# Shaping a nanobody against an SCP-like extracellular protein

The starting design is a nanobody that sits with all three of its binding loops, CDR1, CDR2 and CDR3, against an SCP-like extracellular protein from Kineococcus radiotolerans.

Starting design: QVQLVESGGGLVQAGGSLRLSCAASGITKPPILMAWYRQDPGKQRALVARISIFGDTDYDDSVKGRFTISRDNAKNTVHLQMNSLKPEDTAVYYCNARIGFSGREYWGQGTQVTVSS

Target: MLSPANAAAPDPRWETARLINVDRAAHGLASLQREAHVDALAQEWAQHIIETDDYNHRTNLNDDIIPGMWMGGETLAMFWVPSGEPISPSRTVQAWIDSERHHHVLLHDQATFIGVGVSCSWEWCVYVANVSRVNPYWKGAPLTVQIVPDPTMKPVVVQRGARKVRH

Structure prediction before any mutation:
Amino acid sequence: MLSPANAAAPDPRWETARLINVDRAAHGLASLQREAHVDALAQEWAQHIIETDDYNHRTNLNDDIIPGMWMGGETLAMFWVPSGEPISPSRTVQAWIDSERHHHVLLHDQATFIGVGVSCSWEWCVYVANVSRVNPYWKGAPLTVQIVPDPTMKPVVVQRGARKVRH
Amino acid sequence: QVQLVESGGGLVQAGGSLRLSCAASGITKPPILMAWYRQDPGKQRALVARISIFGDTDYDDSVKGRFTISRDNAKNTVHLQMNSLKPEDTAVYYCNARIGFSGREYWGQGTQVTVSS
């Protein structure tokens, strides 16, 4: 006997971006829109960190890594999530808010887009957020901005775990 | 090649203390998780305590308040301060490390702890 609704855990990438935008609204800033290229960039880095143990910022972020965009910053976090505990976008965003340096990136007043990556392996999860905007001086091939649609998933209550943030 | 070497085990009277130490070599970064396990004869290894690279800890309920795990990331060492020891704490204690996100485990050879009544 199956549930009539196909209930899935909320997409942690969506929930992370949503919570960042809640904080931006509290600071009088416009919401960032999830954009597909920025989202893919962030997810690729989260996966890279997990696969290679390279918990560092992307080194080529300033090299037109998404042609047609200026990249405004990157935040990283990793959390130990003991077995049986769910991942926690709210804890991740709060840890970034509590860190002045990460918070400045999330509150970038020139940014219009956000991308979020989340990758987990066994008891560890890595989060990546990138903020960006269209480069108005871009002369190359046009970039078609692709806004990630608002999902219709139900909110999920996120359980706690022990965490520290590393930028 | 990764090696874990335990020290500090031995024989102690009930109510006494021991400090176990474990040094990891053959690594270039501090392990993201280090732990102590115990093994009783005929049983599987059981977690005693774990500590993340950030100092977050997780203890088995039977040792909370008596044992303290700590680590030194510069030396790649982990320690288990065992206080108020009881005869039921008698076991072989193993150091465990997970270096990266793959979760691959590395084990020491074990050190005997014997608590006499």
């Amino acid at each position: 006997m199956l549930s009539p609704a196909n209930a899935a855990a909320p997409d942690p990438r969506w929930e992370t971006a949503r919570l960042i935008n809640v904080d931006r609204a509290a600071h009088g800033l416009a919401s960032l829109q999830r954009e597909a290229h920025v989202d893919a960039l962030a997810q690729e880095w989260a996966q890279h960190i997990i696969e290679t143990d390279d918990y560092n910022h992307r080194t080529n972020l300033n090299d037109d890594i998404i042609p047609g965009m200026w990249m405004g910053g990157e935040t990283l976090a990793m959390f130990w999530v003991p077995s049986g505990e769910p991942i926690s976008p709210s804890r991740t965003v709060q840890a970034w808010i509590d860190s002045e340096r990460h918070h400045h990136v999330l509150l970038h007043d020139q940014a219009t887009f956000i991308g979020v990556g989340v990758s987990c392996s066994w008891e560890w999860c890595v989060y990546v957020a990138n903020v960006s905007r269209v480069n108005p001086y871009w002369k190359g091939a046009p970039l078609t901005v692709q806004i990630v649609p608002d999902p219709t998933m139900k909110p999920v209550v996120v359980q706690r775990g022990a965490r520290k943030v590393r930028h | 090649q990764v090696q874990l070497v335990e020290s500090g085990g031995g024989l102690v009277q009930a109510g006494g203390s021991l400090r176990l130490s474990c040094a990891a070599s053959g690594i270039t970064k501090p392990p993201i998780l280090m732990a102590w396990y115990r093994q009783d004869p005929g049983k599987q290894r059981a977690l005693v305590a774990r500590i993340s690279i950030f100092g977050d800890t997780d203890y088995d309920d039977s040792v909370k308040g008596r044992f303290t795990i700590s680590r030194d990331n510069a030396k790649n060492t982990v320690h288990l301060q065992m206080n108020s020891l009881k005869p039921e704490d008698t076991a072989v204690y193993y150091c465990n490390a997970r270096i990266g996100f793959s979760g691959r485990e590395y084990w020491g050879q074990g050190t005997q702890v014997t608590v006499s009544s």

Numbering runs sequentially along each chain, without an antibody scheme. In CDR1, Lys29 hydrogen-bonds to the backbone of target Asp53, while Ile32 and Leu33 lie against target tryptophans. CDR2 gathers around target Trp80 and Trp124, and its Arg50 forms a salt bridge with target Glu123. In CDR3, Arg98 rests on target Trp122 and Phe101 occupies a largely hydrophobic patch.

All structures and all gains or losses in binding described here come from computation, and none has been checked by experiment. Each design alters the incumbent, meaning the best design so far.

## Phenylalanine 101 to glutamine

What does glutamine do at this CDR3 position? The replacement is predicted to be very harmful. Phe101 contacts target Ile49, Ile50, Asp53, Met78, Trp124 and Val126, whereas the glutamine design cannot be placed reliably. A polar amide is probably a poor substitute for a ring among so many nonpolar groups.

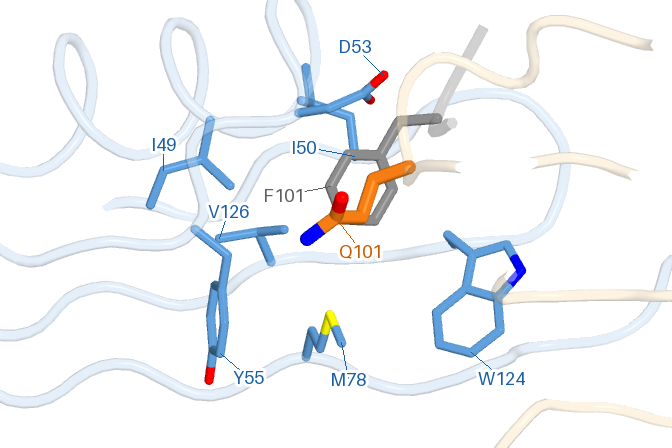
Phenylalanine 101 (gray) to glutamine (orange), with target residues including Ile49, Ile50, Met78 and Trp124 in blue. The close-ups each come from a single predicted structure, whose polar contacts are dashed; the description keeps to bonds found in a majority of the models.

## Serine 102 to methionine

How does a longer side chain fare next door? Methionine is predicted to be strongly harmful. Ser102 only grazes target Asp53 and Ser121, and methionine adds equally faint contacts with Ile50 and Glu51. Meanwhile, binder Phe101 loses its backbone hydrogen bond to target Ser121, suggesting that the bulk disturbs the loop.

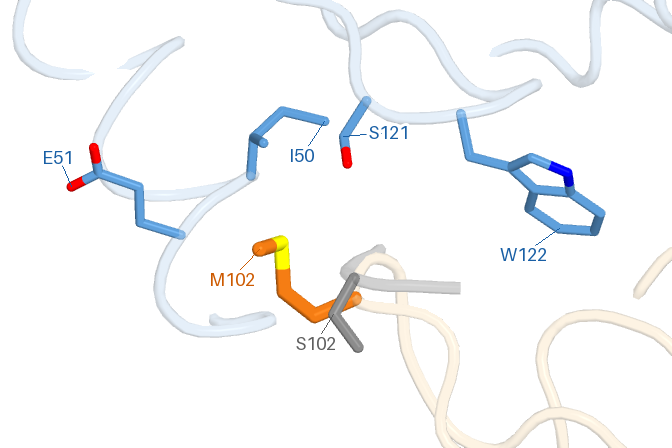
Serine 102 to methionine, with target Ile50, Glu51, Ser121 and Trp122.

## Serine 52 to tyrosine

What follows from putting tyrosine here in CDR2? A large harmful effect is predicted. Ser52 lies against target Trp80 and Trp124. Tyrosine keeps both, reaches Met78 and Phe79, and hydrogen-bonds to Arg91, but the nanobody settles differently.

Although binder Lys29 and Ile32 gain contacts, Leu33 loses target Trp80 and Trp122, and Arg50 loses Trp80. Making room for the ring seems to cost more than the new contacts return.

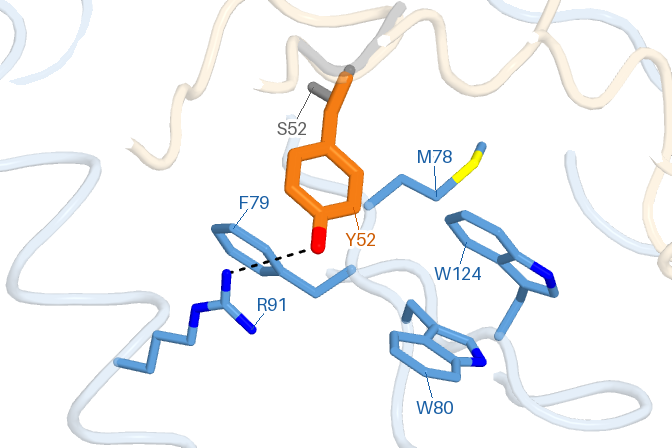
Serine 52 to tyrosine, with the old binder laid onto the new pose, beside target Met78, Phe79, Trp80, Arg91 and Trp124.

## Serine 52 to histidine

How does a histidine ring compare with serine? It is predicted to be very harmful. Serine fits against target Trp80 and Trp124, but histidine yields no dependable arrangement to inspect. Crowding would be consistent with both ring replacements.

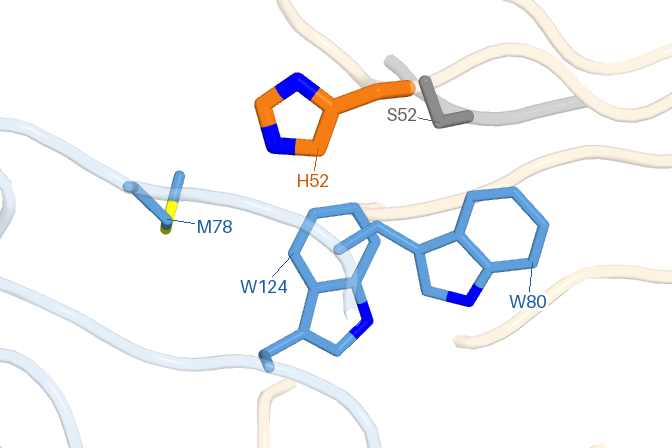
Serine 52 to histidine, with target Met78, Trp80 and Trp124.

## Aspartate 56 to proline

What happens when proline takes this CDR2 position? The change is predicted to be severely harmful. Asp56 leans on target Trp80, while the proline design has no trustworthy placement. Proline removes a charge and restricts the backbone, and either could be responsible.

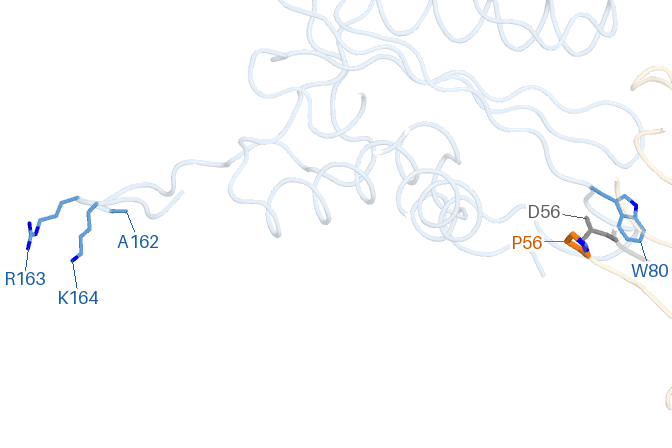
Aspartate 56 to proline, with target Trp80, Ala162, Arg163 and Lys164.

## Isoleucine 53 to leucine

What comes of moving a side-chain branch in CDR2? Leucine is predicted to be very harmful. Ile53 brushes target Met78 and Trp124, whereas leucine keeps no consistent contact. Binder Ser102 gains a hydrogen bond to target Asp53, and binder Phe101 loses its backbone bond to Ser121. These small differences do not readily explain so large an effect.

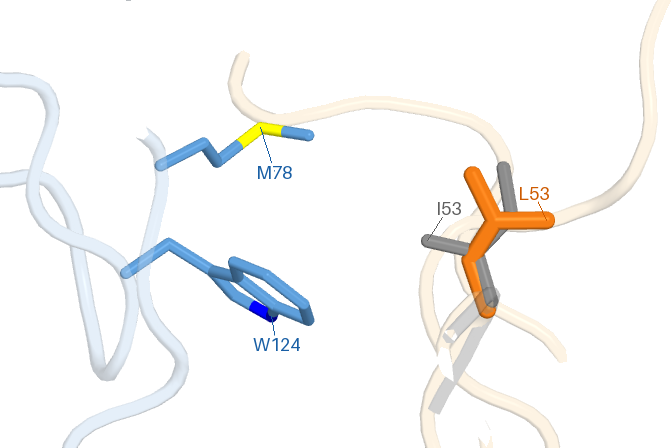
Isoleucine 53 to leucine, with target Met78 and Trp124.

## Aspartate 56 to glutamate

What does lengthening this CDR2 acid do? The replacement is predicted to be helpful, and this design becomes the incumbent. Glu56 retains the contact with target Trp80 and adds a salt bridge to Arg91, on a target helix. The extra methylene probably brings the negative charge within reach of the arginine.

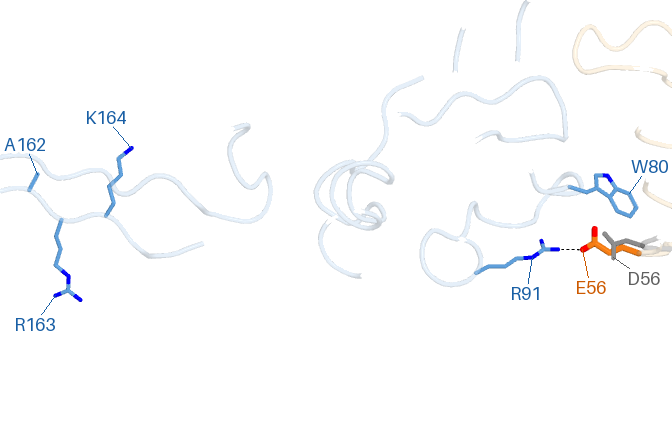
Aspartate 56 to glutamate, with target residues including Trp80 and Arg91.

## Aspartate 58 to proline

With Glu56 carried forward, how does proline fare farther along CDR2? It is predicted to be highly harmful. Both aspartate and proline touch target Trp80, so the contacts leave the result unexplained. Backbone strain or the lost charge may matter.

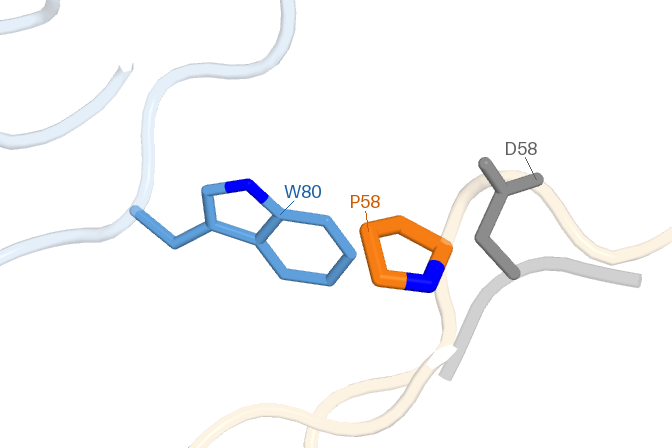
Aspartate 58 to proline, with the old binder laid onto the new pose, beside target Trp80.

## Phenylalanine 101 to tyrosine

What is the effect of adding a hydroxyl to this CDR3 ring? The prediction is that it is very harmful. Tyrosine keeps most of phenylalanine's neighbors but loses target Val126 and the incumbent's backbone hydrogen bond to Trp122. Binder Ser102 gains a backbone bond to target Asp53. Taken with glutamine, this suggests that the patch prefers a wholly nonpolar side chain.

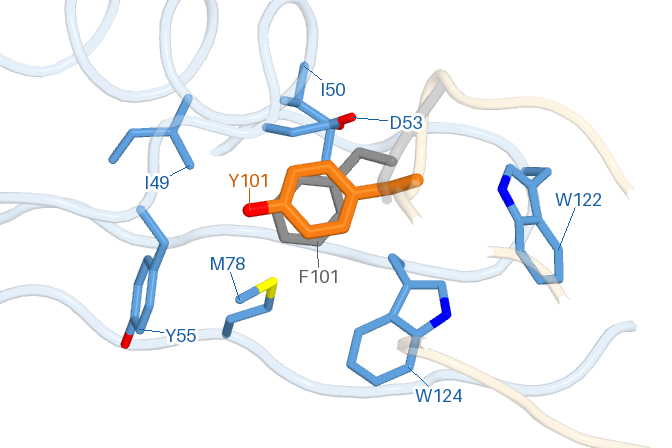
Phenylalanine 101 to tyrosine, with target residues including Ile49, Ile50, Met78, Trp122 and Trp124.

## Glycine 100 to serine

What happens when this CDR3 glycine acquires a side chain? Serine is predicted to be strongly harmful. Gly100 makes only glancing contact with target Asp53 and Trp122, while serine presses against Asp53 and hydrogen-bonds to it. The added bond does not explain the outcome; perhaps the loop needs glycine's small size or backbone freedom.

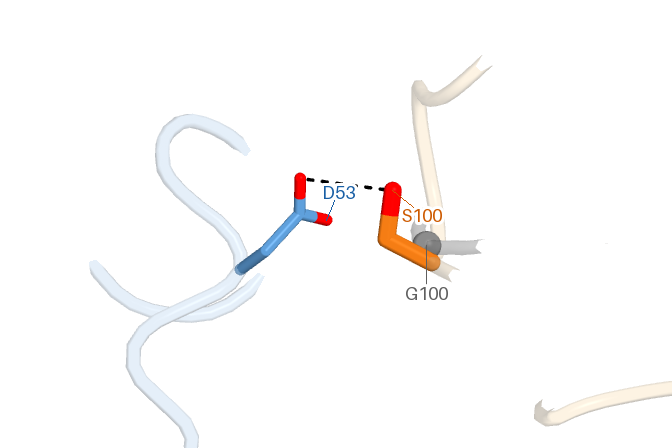
Glycine 100 to serine, with target Asp53.

## Isoleucine 32 to leucine

How does leucine compare with its isomer in CDR1? It is predicted to be helpful, and Leu32 joins Glu56 in the incumbent. Ile32 meets target Trp124, whereas leucine also reaches Met78, and binder Ile53 now settles against Trp124. Moving the branch outward appears to improve the fit to these nonpolar strand residues.

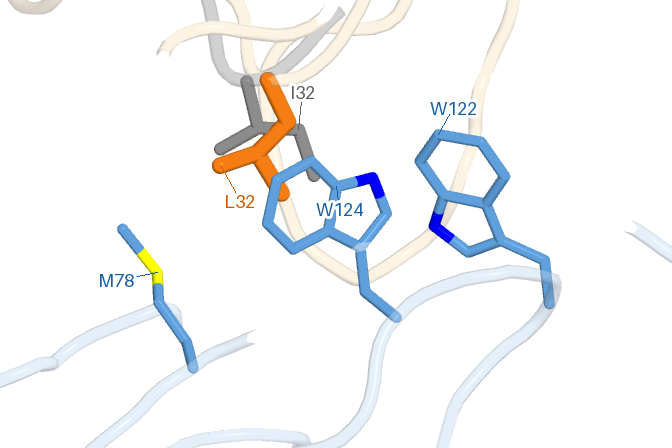
Isoleucine 32 to leucine, with target Met78, Trp122 and Trp124.

## Arginine 50 to lysine

What does a different positive residue do in CDR2? Lysine is predicted to be harmless, with no clear gain, so the incumbent keeps Arg50. Both residues lie along target Trp80 and form a salt bridge with Glu123. A long, positively charged side chain seems sufficient.

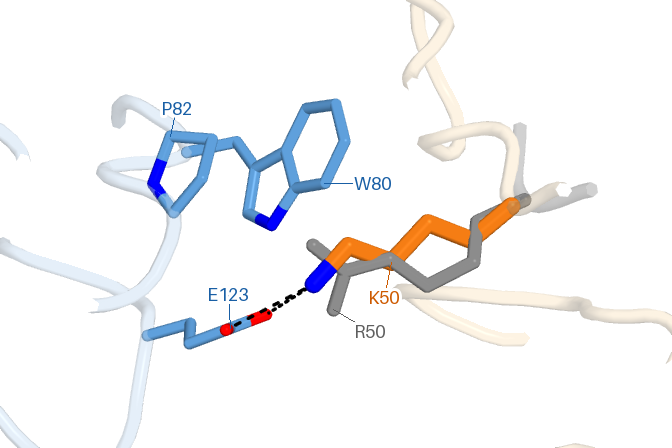
Arginine 50 to lysine, with target Trp80, Pro82 and Glu123.

## Leucine 32 to phenylalanine

How does a ring fare at this CDR1 position? The replacement is predicted to be harmless but about level with the incumbent, and Leu32 stays. Phenylalanine keeps target Met78 and Trp124 and adds Trp122. There appears to be room for it, though the extra contact brings no evident advantage.

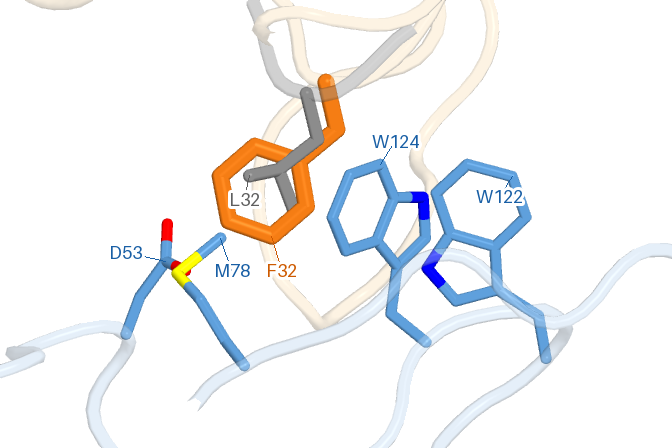
Leucine 32 to phenylalanine, with target Asp53, Met78, Trp122 and Trp124.

## Serine 52 to valine

What does a compact, branched residue do here in CDR2? Valine is predicted to be harmful, though less severely than the rings were. It touches target Trp80 and Trp124 just as serine does, so the contacts alone give no reason. All three replacements are larger than serine, which suggests limited space, although serine's own hydroxyl may also matter.

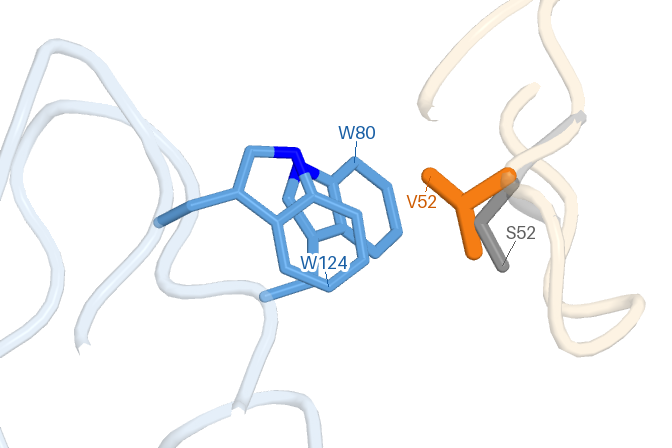
Serine 52 to valine, with the old binder laid onto the new pose, beside target Trp80 and Trp124.

## Leucine 33 to tryptophan

What results from placing tryptophan in CDR1? A very harmful effect is predicted. Leu33 contacts target Trp80 and Trp122, while tryptophan trades Trp122 for Trp124, and binder Ser52 loses its contact with Trp80. The large ring probably disrupts the fit of its neighbors.

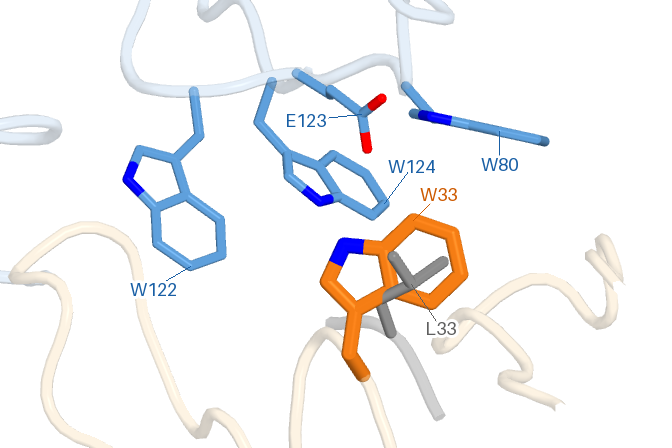
Leucine 33 to tryptophan, with target Trp80, Trp122, Glu123 and Trp124.

## Arginine 98 to lysine

How does lysine compare with arginine in CDR3? It is predicted to be harmless, leaving binding essentially unchanged, and Arg98 remains. Either residue rests against target Trp122, plausibly because both offer a long chain and a positive charge to the aromatic ring.

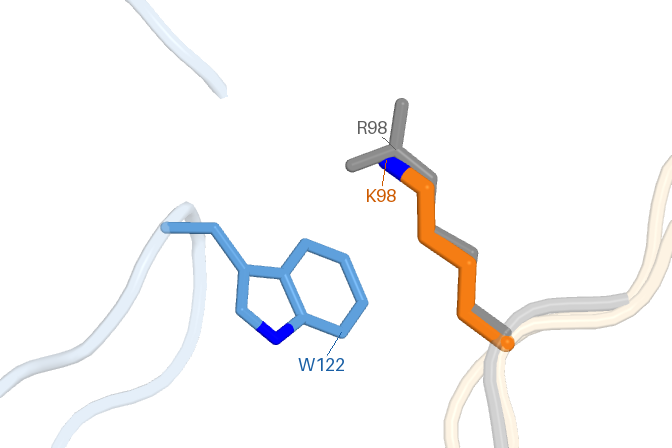
Arginine 98 to lysine, with target Trp122.

## The final design and what the target wants

The best design overall carries two replacements, aspartate 56 to glutamate and isoleucine 32 to leucine. Together they are predicted to be very helpful relative to the start, and the interface is modelled with confidence.

Final design: QVQLVESGGGLVQAGGSLRLSCAASGITKPPLLMAWYRQDPGKQRALVARISIFGETDYDDSVKGRFTISRDNAKNTVHLQMNSLKPEDTAVYYCNARIGFSGREYWGQGTQVTVSS

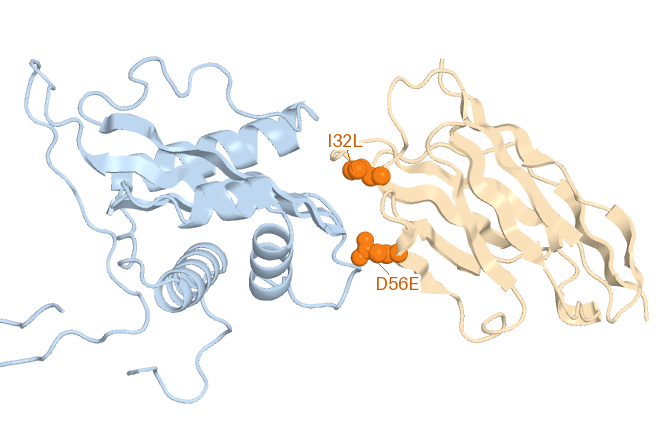
The final complex, with the target pale blue, the binder pale orange and the side chains that differ from the start as orange spheres.

The predictions favor a binder that fits closely around target Met78, Trp80, Trp122 and Trp124. On the binder, that means leucine or phenylalanine at 32, leucine at 33, a small serine at 52 and isoleucine at 53. Binder Phe54 and Lys29 also contact the target, though neither is varied. In CDR3, the favored pair is Gly100 and Phe101, whose backbones hydrogen-bond to the target while the nonpolar ring reaches target Ile49, Ile50 and Val126.

Around this core, the predictions favor long charged side chains: glutamate at 56 for target Arg91, and arginine or lysine at 50 and 98 for target Glu123 and Trp122, respectively. They disfavor polar side chains at 101, proline at 56 or 58, leucine at 53, and the bulkier residues tried at 33, 52, 100 and 102, even when those make additional contacts.